A nanobody against a nuclear transport factor 2 family protein

A lysine on a loop of the target sat at the center of the site, where the starting nanobody surrounded it with side chains from its framework and from each of its binding loops, the CDRs. The target was a nuclear transport factor 2 family protein from Phenylobacterium, possibly a single domain of it. All structures and effects on binding described here were computed by a predictive model, and none was measured.

Target sequence: MQTIENKEIVATAMAALATGDNRPFYEAMAEDVIWRPMVGGVWGDVHHGRARARDNLFAPLRKQYASAYTNTATNIFAAGDAVIVEAQGAVTLKSGKTYNNRYCFVIEMADGKMQEVREYLDSALAEAVLELLKG

Starting nanobody: EVQLQASGGGLVQPGGSLRLSCAASGISVSKAWMSWYRQAPGKQREVVATINPDGKTFYQDSVEGRFTISRDMAKNTVYLQMNSLKPEDTAVYFCNADVDDDDDEDYWGQGTQVTVSS

Predicted starting complex, target first:
């Protein structure tokens, strides 16, 4: 079933993220993916395209990391064309503070690729320890 | 090519002071996240102090109030003033530059040894 295949695709990508390797997750996204952070403020900009998400969200966040960033799936669910991942992030920031956010990714799959990612996270934690993004 | 030249380490007694320098070439220190890391034997490298492109400074809790990171734009150099040194500050100290336009790589200087002992 496509639902089972979609779950396995996402699980493989998350297994790599758990080791600090973000390339499989990035390549599992469609080039025209919509990355939708489900928070307000400057963190909540919607990113149209995998390259835009990298350049305007992922890369500016990575500049703040002082250690390898890992994100470990704790649960993965699949229903229809959706895959839902609960995950635990882990990283030390250049401030010396720990930033171990908790995530829920709601991923709409199409043609074996992530077509839209709705990213839920603890915005209070993010605001407390991260520097604001600049455009 | 980016090069970072770290210097200023040495042997000092508890309560003493040292000033580390990191001279950069191939980048502007004002366009990078500049950090000092340290690594004690058998431990993981840890960030100690950082100055971001906007000039905002950040410190690990254990050194805040004792260490000061600063930069001299004219000399393209970053400093770590270390005061009230303790034996637990003993480590090899490394300068690091993380440049805005290079998402996949940061740059490291060679280490300089700081030893705090009686």
């Amino acid at each position: 079933m496509q639902t089972i295949e979609n779950k396995e695709i996402v699980a493989t990508a998350m297994a790599a993220l758990a080791t600090g390797d973000n390339r499989p997750f990035y390549e599992a996204m469609a080039e025209d993916v919509i990355w939708r952070p489900m928070v307000g403020g400057v963190w909540g900009d919607v990113h149209h395209g995998r390259a835009r998400a990298r350049d305007n969200l992922f890369a500016p966040l990575r500049k703040q990391y002082a250690s390898a960033y890992t994100n470990t799936a704790t649960n993965i669910f699949a229903a229809g064309d959706a895959v839902i991942v609960e995950a635990q992030g882990a990283v030390t920031l250049k401030s010396g503070k720990t930033y171990n956010n908790r995530y829920c990714f709601v991923i709409e799959m199409a043609d074996g690729k992530m077509q839209e990612v709705r990213e839920y996270l603890d915005s209070a934690l993010a605001e407390a320890v991260l520097e604001l993004l600049k455009g | 090519e980016v090069q970072l030249q770290a210097s200023g380490g040495g042997l000092v007694q508890p309560g003493g002071s040292l000033r580390l320098s990191c001279a950069a070439s191939g980048i502007s220190v004002s366009k990078a996240w500049m950090s000092w890391y340290r690594q004690a034997p058998g431990k993981q490298r840890e960030v100690v102090a950082t100055i971001n492109p906007d000039g905002k400074t950040f410190y690990q809790d254990s050194v805040e109030g004792r260490f000061t990171i600063s930069r001299d734009m004219a000399k393209n150099t970053v400093y770590l003033q270390m005061n009230s040194l303790k034996p637990e500050d003993t480590a090899v100290y490394f300068c690091n530059a993380d440049v805005d336009d290079d998402d996949d790589e940061d740059y490291w200087g060679q280490g300089t040894q700081v030893t705090v002992s009686s």

Residues are numbered sequentially along each chain, without an antibody numbering scheme. The central lysine was target K94. Binder W33, V47 and T50 packed against it, T50 hydrogen-bonded to its backbone, and D98 formed a salt bridge with it. On one side, CDR3 met a target helix carrying R62 and K63. On the other, CDR2 reached target S95 and E131, while framework Y37 and V47 rested on target A66. Every edit was made to the binder and judged against the current lead, the best design up to that point.

Trial 1. T50A, D98T, D103S and D104N together made predicted binding much weaker. The variant could not be placed reliably on the target. In CDR2, alanine lacked the hydroxyl suited to bonding with the backbone of target K94, and in CDR3, threonine lacked the charge that had paired D98 with target K63 and K94. Those losses seemed likelier causes than the changes at binder D103 and D104, which had little favorable contact, but the edits were not separated.

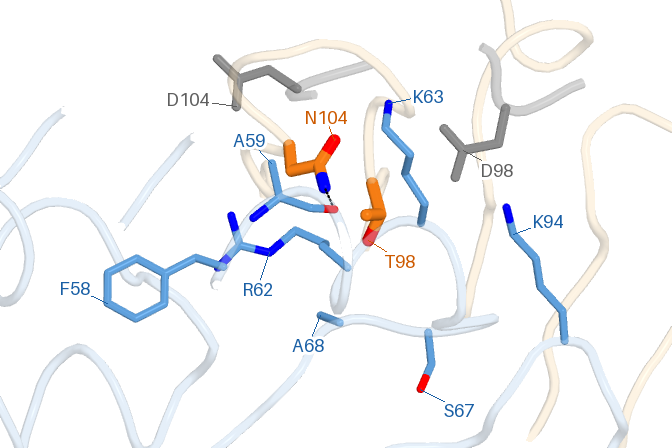
D104N and D98T near target R62, K63 and K94, with old side chains in gray, new ones in orange and target residues in blue. Each close-up shows one of several predicted models, with close polar atoms joined by dashes; the text goes by what most predictions agree on, which may be fewer bonds.

Trial 2. With D103M in CDR3, predicted binding was weaker. The aspartate had lain close to the like charge of target D55, whereas methionine packed against target R54 and made a backbone hydrogen bond to R62. Trading a repulsion for new contacts would ordinarily help, so the contacts did not explain this result.

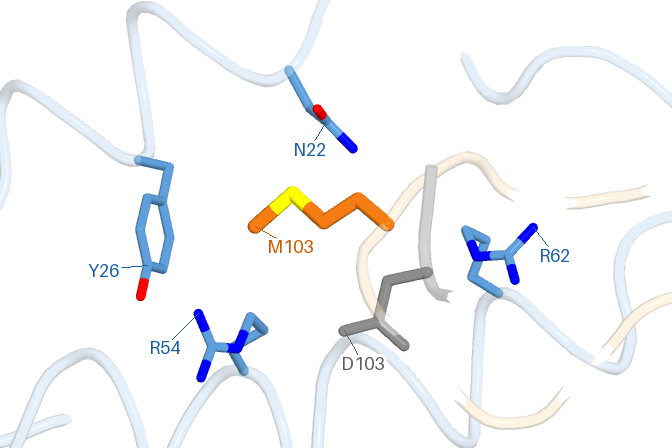
D103M near target R54 and R62, with the old binder laid onto the new pose.

Trial 3. Combining T50F, F58Y, Y59T and D98F left predicted binding far weaker. No dependable pose emerged. Phenylalanines replaced both the hydrogen-bonding threonine and the charged aspartate beside target K94, adding bulk where there had been polar partners. The other edits altered CDR2 where it met target S95 and E131, and the blame could not be assigned to any single change.

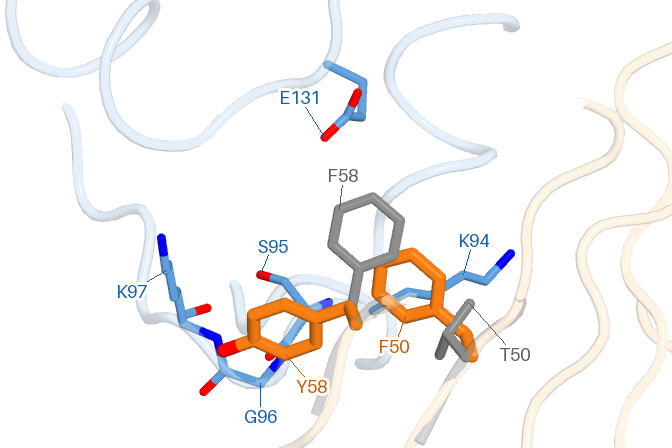
F58Y and T50F near target K94, S95 and E131, with the variant laid onto the earlier design's pose.

Trial 4. S35D, in CDR1, weakened predicted binding sharply. The serine had only grazed target K94, and an aspartate there might have been expected to attract the lysine. Instead the model found no convincing arrangement of the complex. Possibly the position had too little room for a larger group, or a carboxylate was costly to bury so close to binder D98.

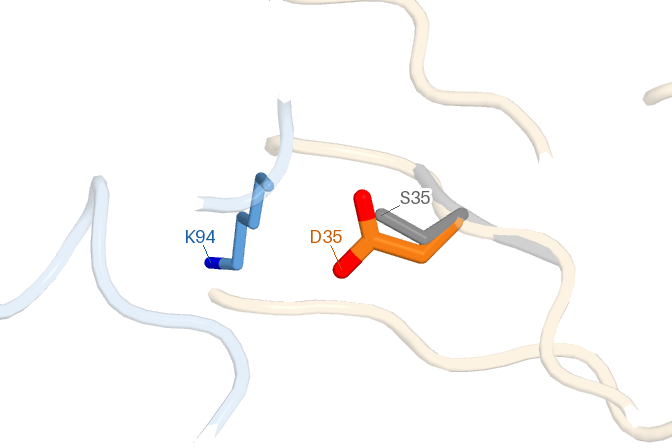
S35D beside target K94, with the variant laid onto the earlier design's pose.

Trial 5. V99Q, in CDR3, left predicted binding about the same. Both valine and glutamine hydrogen-bonded to target K63 through the backbone. That contact needed no particular side chain, which probably explained why a polar residue could stand in for a hydrophobic one. The edit was not carried forward.

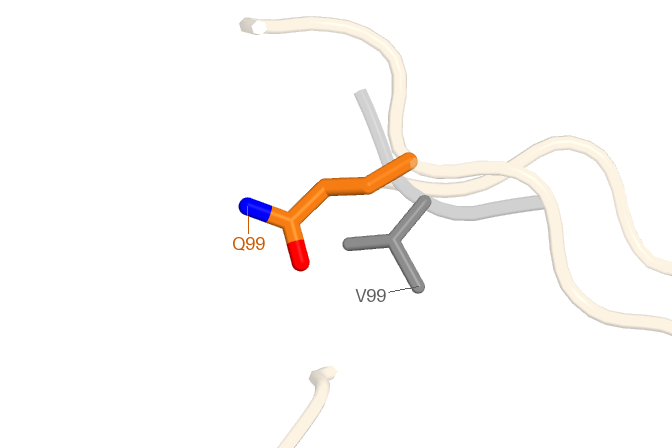
V99Q, with no target residue close enough to be drawn.

Trial 6. After F58R in CDR2, predicted binding was much weaker. The binder's phenylalanine had packed against target S95 and E131, and with arginine the pose became uncertain. Although arginine could in principle pair with the glutamate, it brought a flexible, charged chain close to a lysine-rich loop. The flat, nonpolar ring apparently suited this surface better.

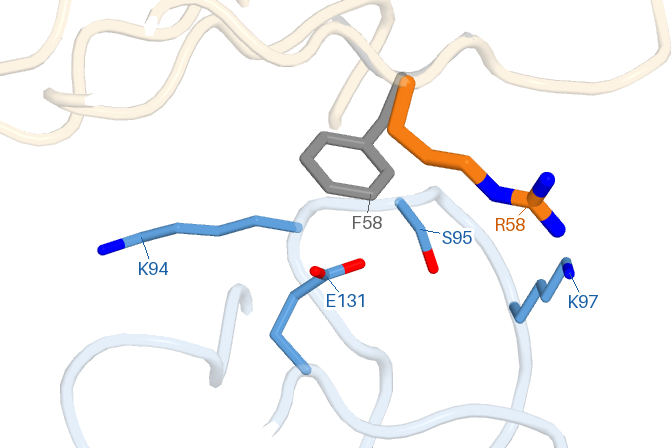
F58R near target K94, S95 and E131, with the variant laid onto the earlier design's pose.

Trial 7. V99F gave weaker predicted binding. The backbone hydrogen bond from this position to target K63 survived, and binder F58 gained packing against target L132. However, binder D102 lost its own backbone bond to K63 and replaced D103 as the acid lying near target D55. The ring seemed to have rearranged CDR3 without earning any contact of its own.

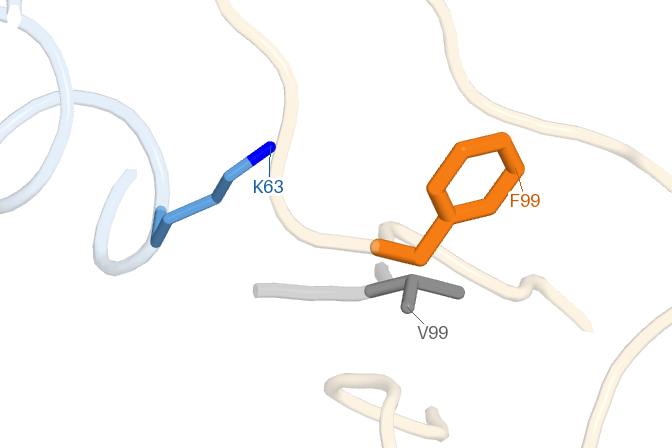
V99F beside target K63.

Trial 8. Predicted binding also weakened with Y59G in CDR2. The tyrosine had made only marginal contact with target S95, yet the glycine variant had no well-defined pose. Because so little direct contact was at stake, the likelier cause was a loosening of the stretch that presented binder F58.

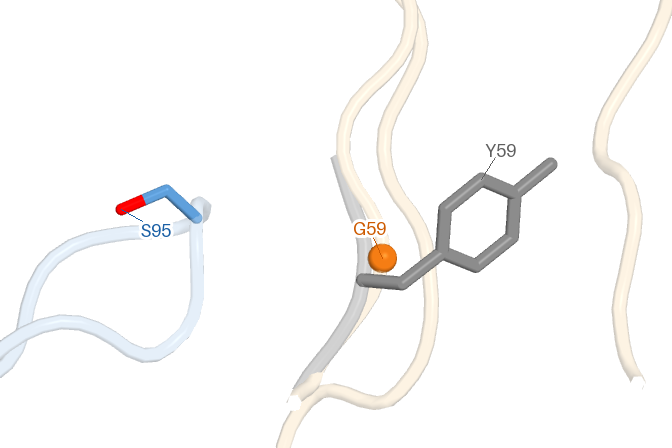
Y59G beside target S95.

Trial 9. D98L alone made predicted binding far weaker. The aspartate had formed salt bridges with target K63 and K94, linking the helix and the loop of the site. Leucine was similar in shape but could not compensate either positive charge, and the complex could no longer be modeled with confidence. This pointed to the carboxylate as an anchor, consistent with trials 1 and 3, which had also removed it.

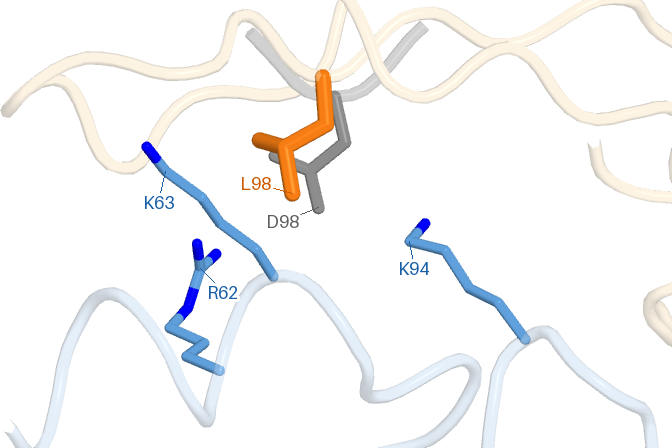
D98L among target R62, K63 and K94.

Trial 10. The set S35N, D54A, D100L and D102E led to much weaker predicted binding. Binder S35, D54 and D100 had only brushed target K94, K134 and K63, respectively, while D102 had made a backbone hydrogen bond to K63. The variant lacked a reliable pose, so its contacts offered no explanation. Enlarging position 35 was one suspect, given trial 4, but the other edits could have contributed.

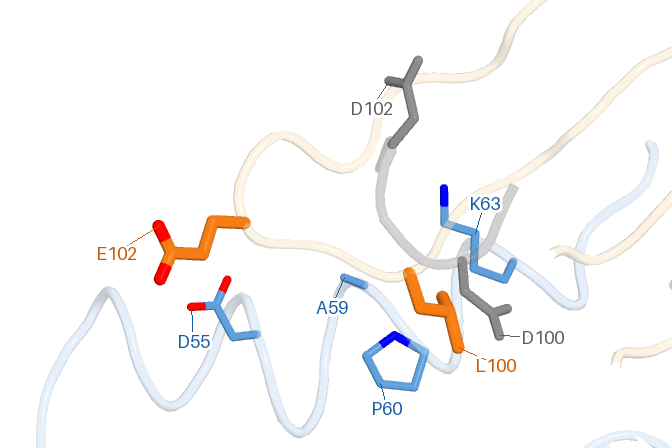
D100L and D102E near target D55, A59, P60 and K63.

Trial 11. F58Y, now on its own, weakened predicted binding. Tyrosine retained the ring that had packed against target S95 and E131 and added only a hydroxyl, yet the placement of the binder became doubtful. The penalty was smaller than with arginine. Together, these results suggested that the spot preferred an aromatic ring and poorly accommodated a polar tip.

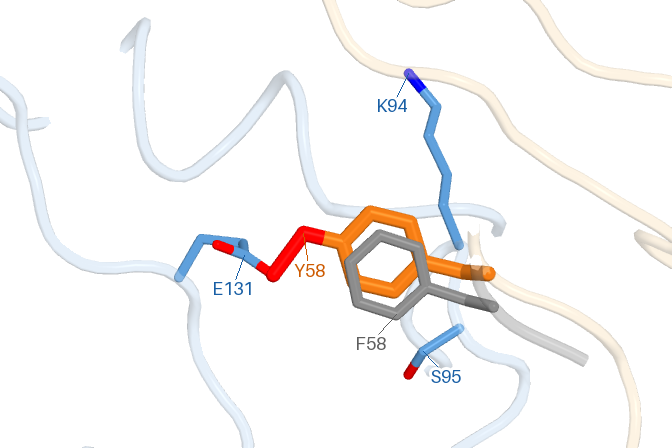
F58Y near target K94, S95 and E131.

Trial 12. When T50S, K56R, F58V and D103G were made together, predicted binding was far weaker. No trustworthy pose was obtained. Serine kept a hydroxyl and arginine kept the charge that had paired with target E131, but the smaller residues at binder positions 50 and 58 offered less surface to target K94, S95 and E131. Glycine may also have loosened CDR3, and the individual effects remained unknown.

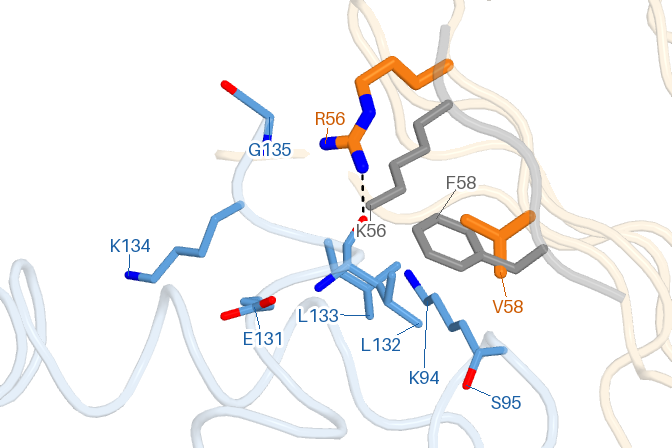
F58V and K56R near target K94, S95 and the stretch from E131 to G135.

Trial 13. S35L resulted in weaker predicted binding, though less severely than S35D. Again the serine's glancing contact with target K94 gave way to an unsettled pose. Since both a charged and a hydrophobic replacement had lost ground, limited space was a reasonable inference, with charge perhaps adding to the cost.

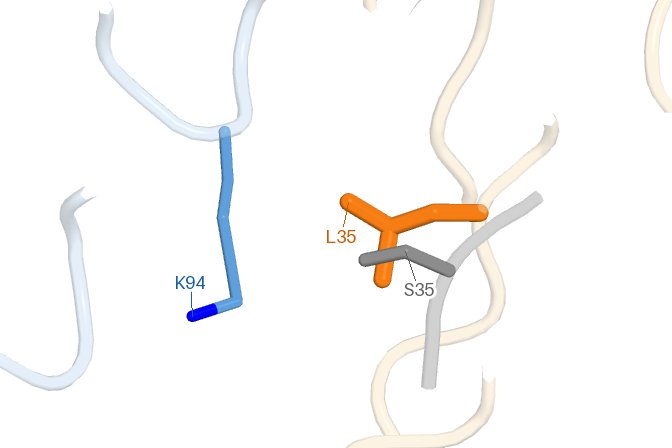
S35L beside target K94.

Trial 14. S35Q, D98L, D102S and D103G jointly produced much weaker predicted binding. The binder had no clear position on the target. D98L, which removed the salt bridges to target K63 and K94, had caused a large loss by itself and could account for this one. The larger side chain at position 35 and the removal of acids farther along CDR3 could not be judged against that background.

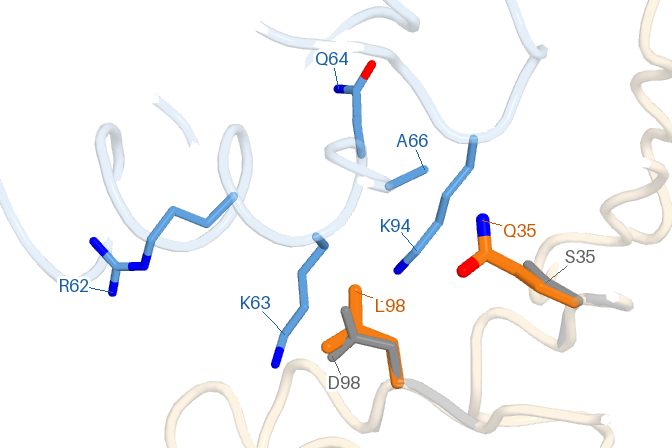
D98L and S35Q near target R62, K63 and K94, with the variant laid onto the earlier design's pose.

Trial 15. V99P made predicted binding stronger, and the variant became the current lead. Proline kept the backbone hydrogen bond to target K63, for which it could still offer a carbonyl. Binder D98 added a salt bridge to target R62, and binder W33 and F58 both packed against target L132. Binder D102 lost its backbone bond to K63, but D103 no longer sat near target D55. Phenylalanine had shared some of these shifts without benefit, so the advantage may have come from proline restraining the loop right next to D98.

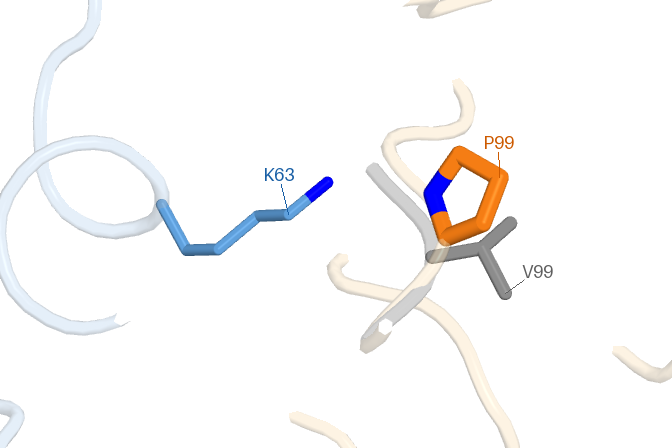
V99P beside target K63.

Trial 16. Adding D104I to the V99P design weakened predicted binding. In the current lead, this CDR3 aspartate packed against target R62 and formed a salt bridge with it, whereas isoleucine made only faint contact with R62 and K63. Binder K56 regained its salt bridge to target E131, but D101 lost one to K63, and W33 and F58 came away from target L132. Isoleucine appeared to give up a useful interaction without supplying enough packing in return.

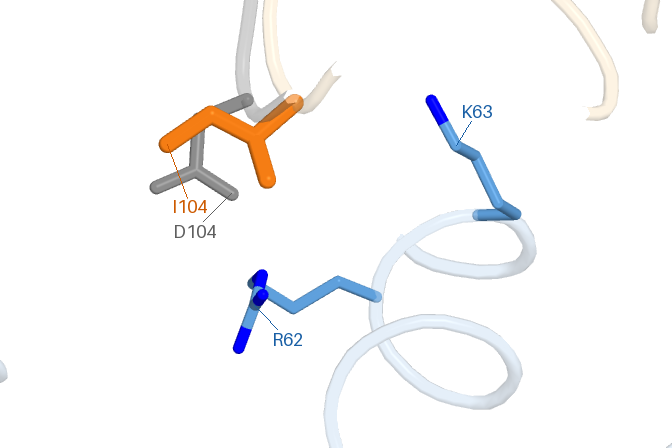
D104I near target R62 and K63.

Trial 17. With S28T, W33Y, D54K and D104W added to the V99P design, predicted binding was stronger, and all were carried forward. Tryptophan at 104 gave up the salt bridge but lay across target R54, F58, A59 and R62, with a backbone hydrogen bond to R62. Its broad ring plausibly covered a helical surface that isoleucine could not. In CDR1, Y33 hydrogen-bonded to target Q64 and still packed on K94, though it lost the old tryptophan's packing on K63 and L132.

In CDR2, binder D54 had made no lasting contact, whereas K54 bonded to the backbone of target L133 and packed against G135. Neighboring binder N52 gained bonds to the backbone of target L132 and K134. Position 28 had no consistent contact before or after. None of these edits was tested alone, so the gain belonged to the set.

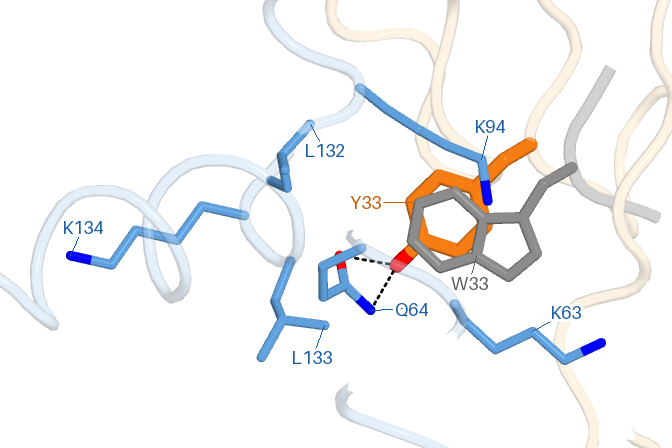
W33Y near target K63, Q64, K94 and L132.

The best design overall carried S28T, W33Y, D54K, V99P and D104W. Its predicted binding was much stronger than that of the starting nanobody, although the modeled interface was only moderately confident.

Final nanobody: EVQLQASGGGLVQPGGSLRLSCAASGITVSKAYMSWYRQAPGKQREVVATINPKGKTFYQDSVEGRFTISRDMAKNTVYLQMNSLKPEDTAVYFCNADPDDDDWEDYWGQGTQVTVSS

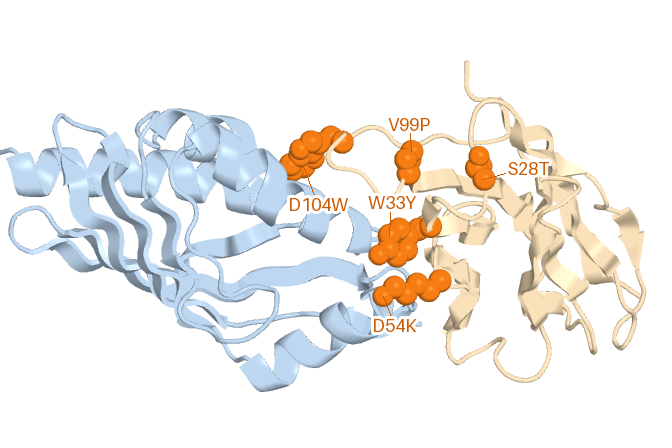
The whole final complex, with the target in pale blue, the binder in pale orange and the side chains that differ from the start as orange spheres.

For this target, the predictions favored an acid at binder position 98, placed among target R62, K63 and K94, with proline beside it at 99. They favored a small serine at 35, phenylalanine at 58 against target S95, E131 and L132, and retention of tyrosine at 59. Binder T50 held the backbone of target K94, and Y37 and V47 covered target A66, though these were never varied alone. With support only as a group, the predictions also favored tyrosine at 33 for target Q64, lysine at 54 working with N52 along the target's C-terminal backbone, and tryptophan at 104 across the helix from target R54 to R62.

The changes to avoid, by these predictions, were removing the charge at binder position 98, enlarging 35, giving 58 a polar or charged tip, and placing glycine at 59, phenylalanine at 99, methionine at 103 or isoleucine at 104. Binder D102 remained near the like charge of target D55 in the final model, but relieving a similar repulsion at 103 had not improved predicted binding.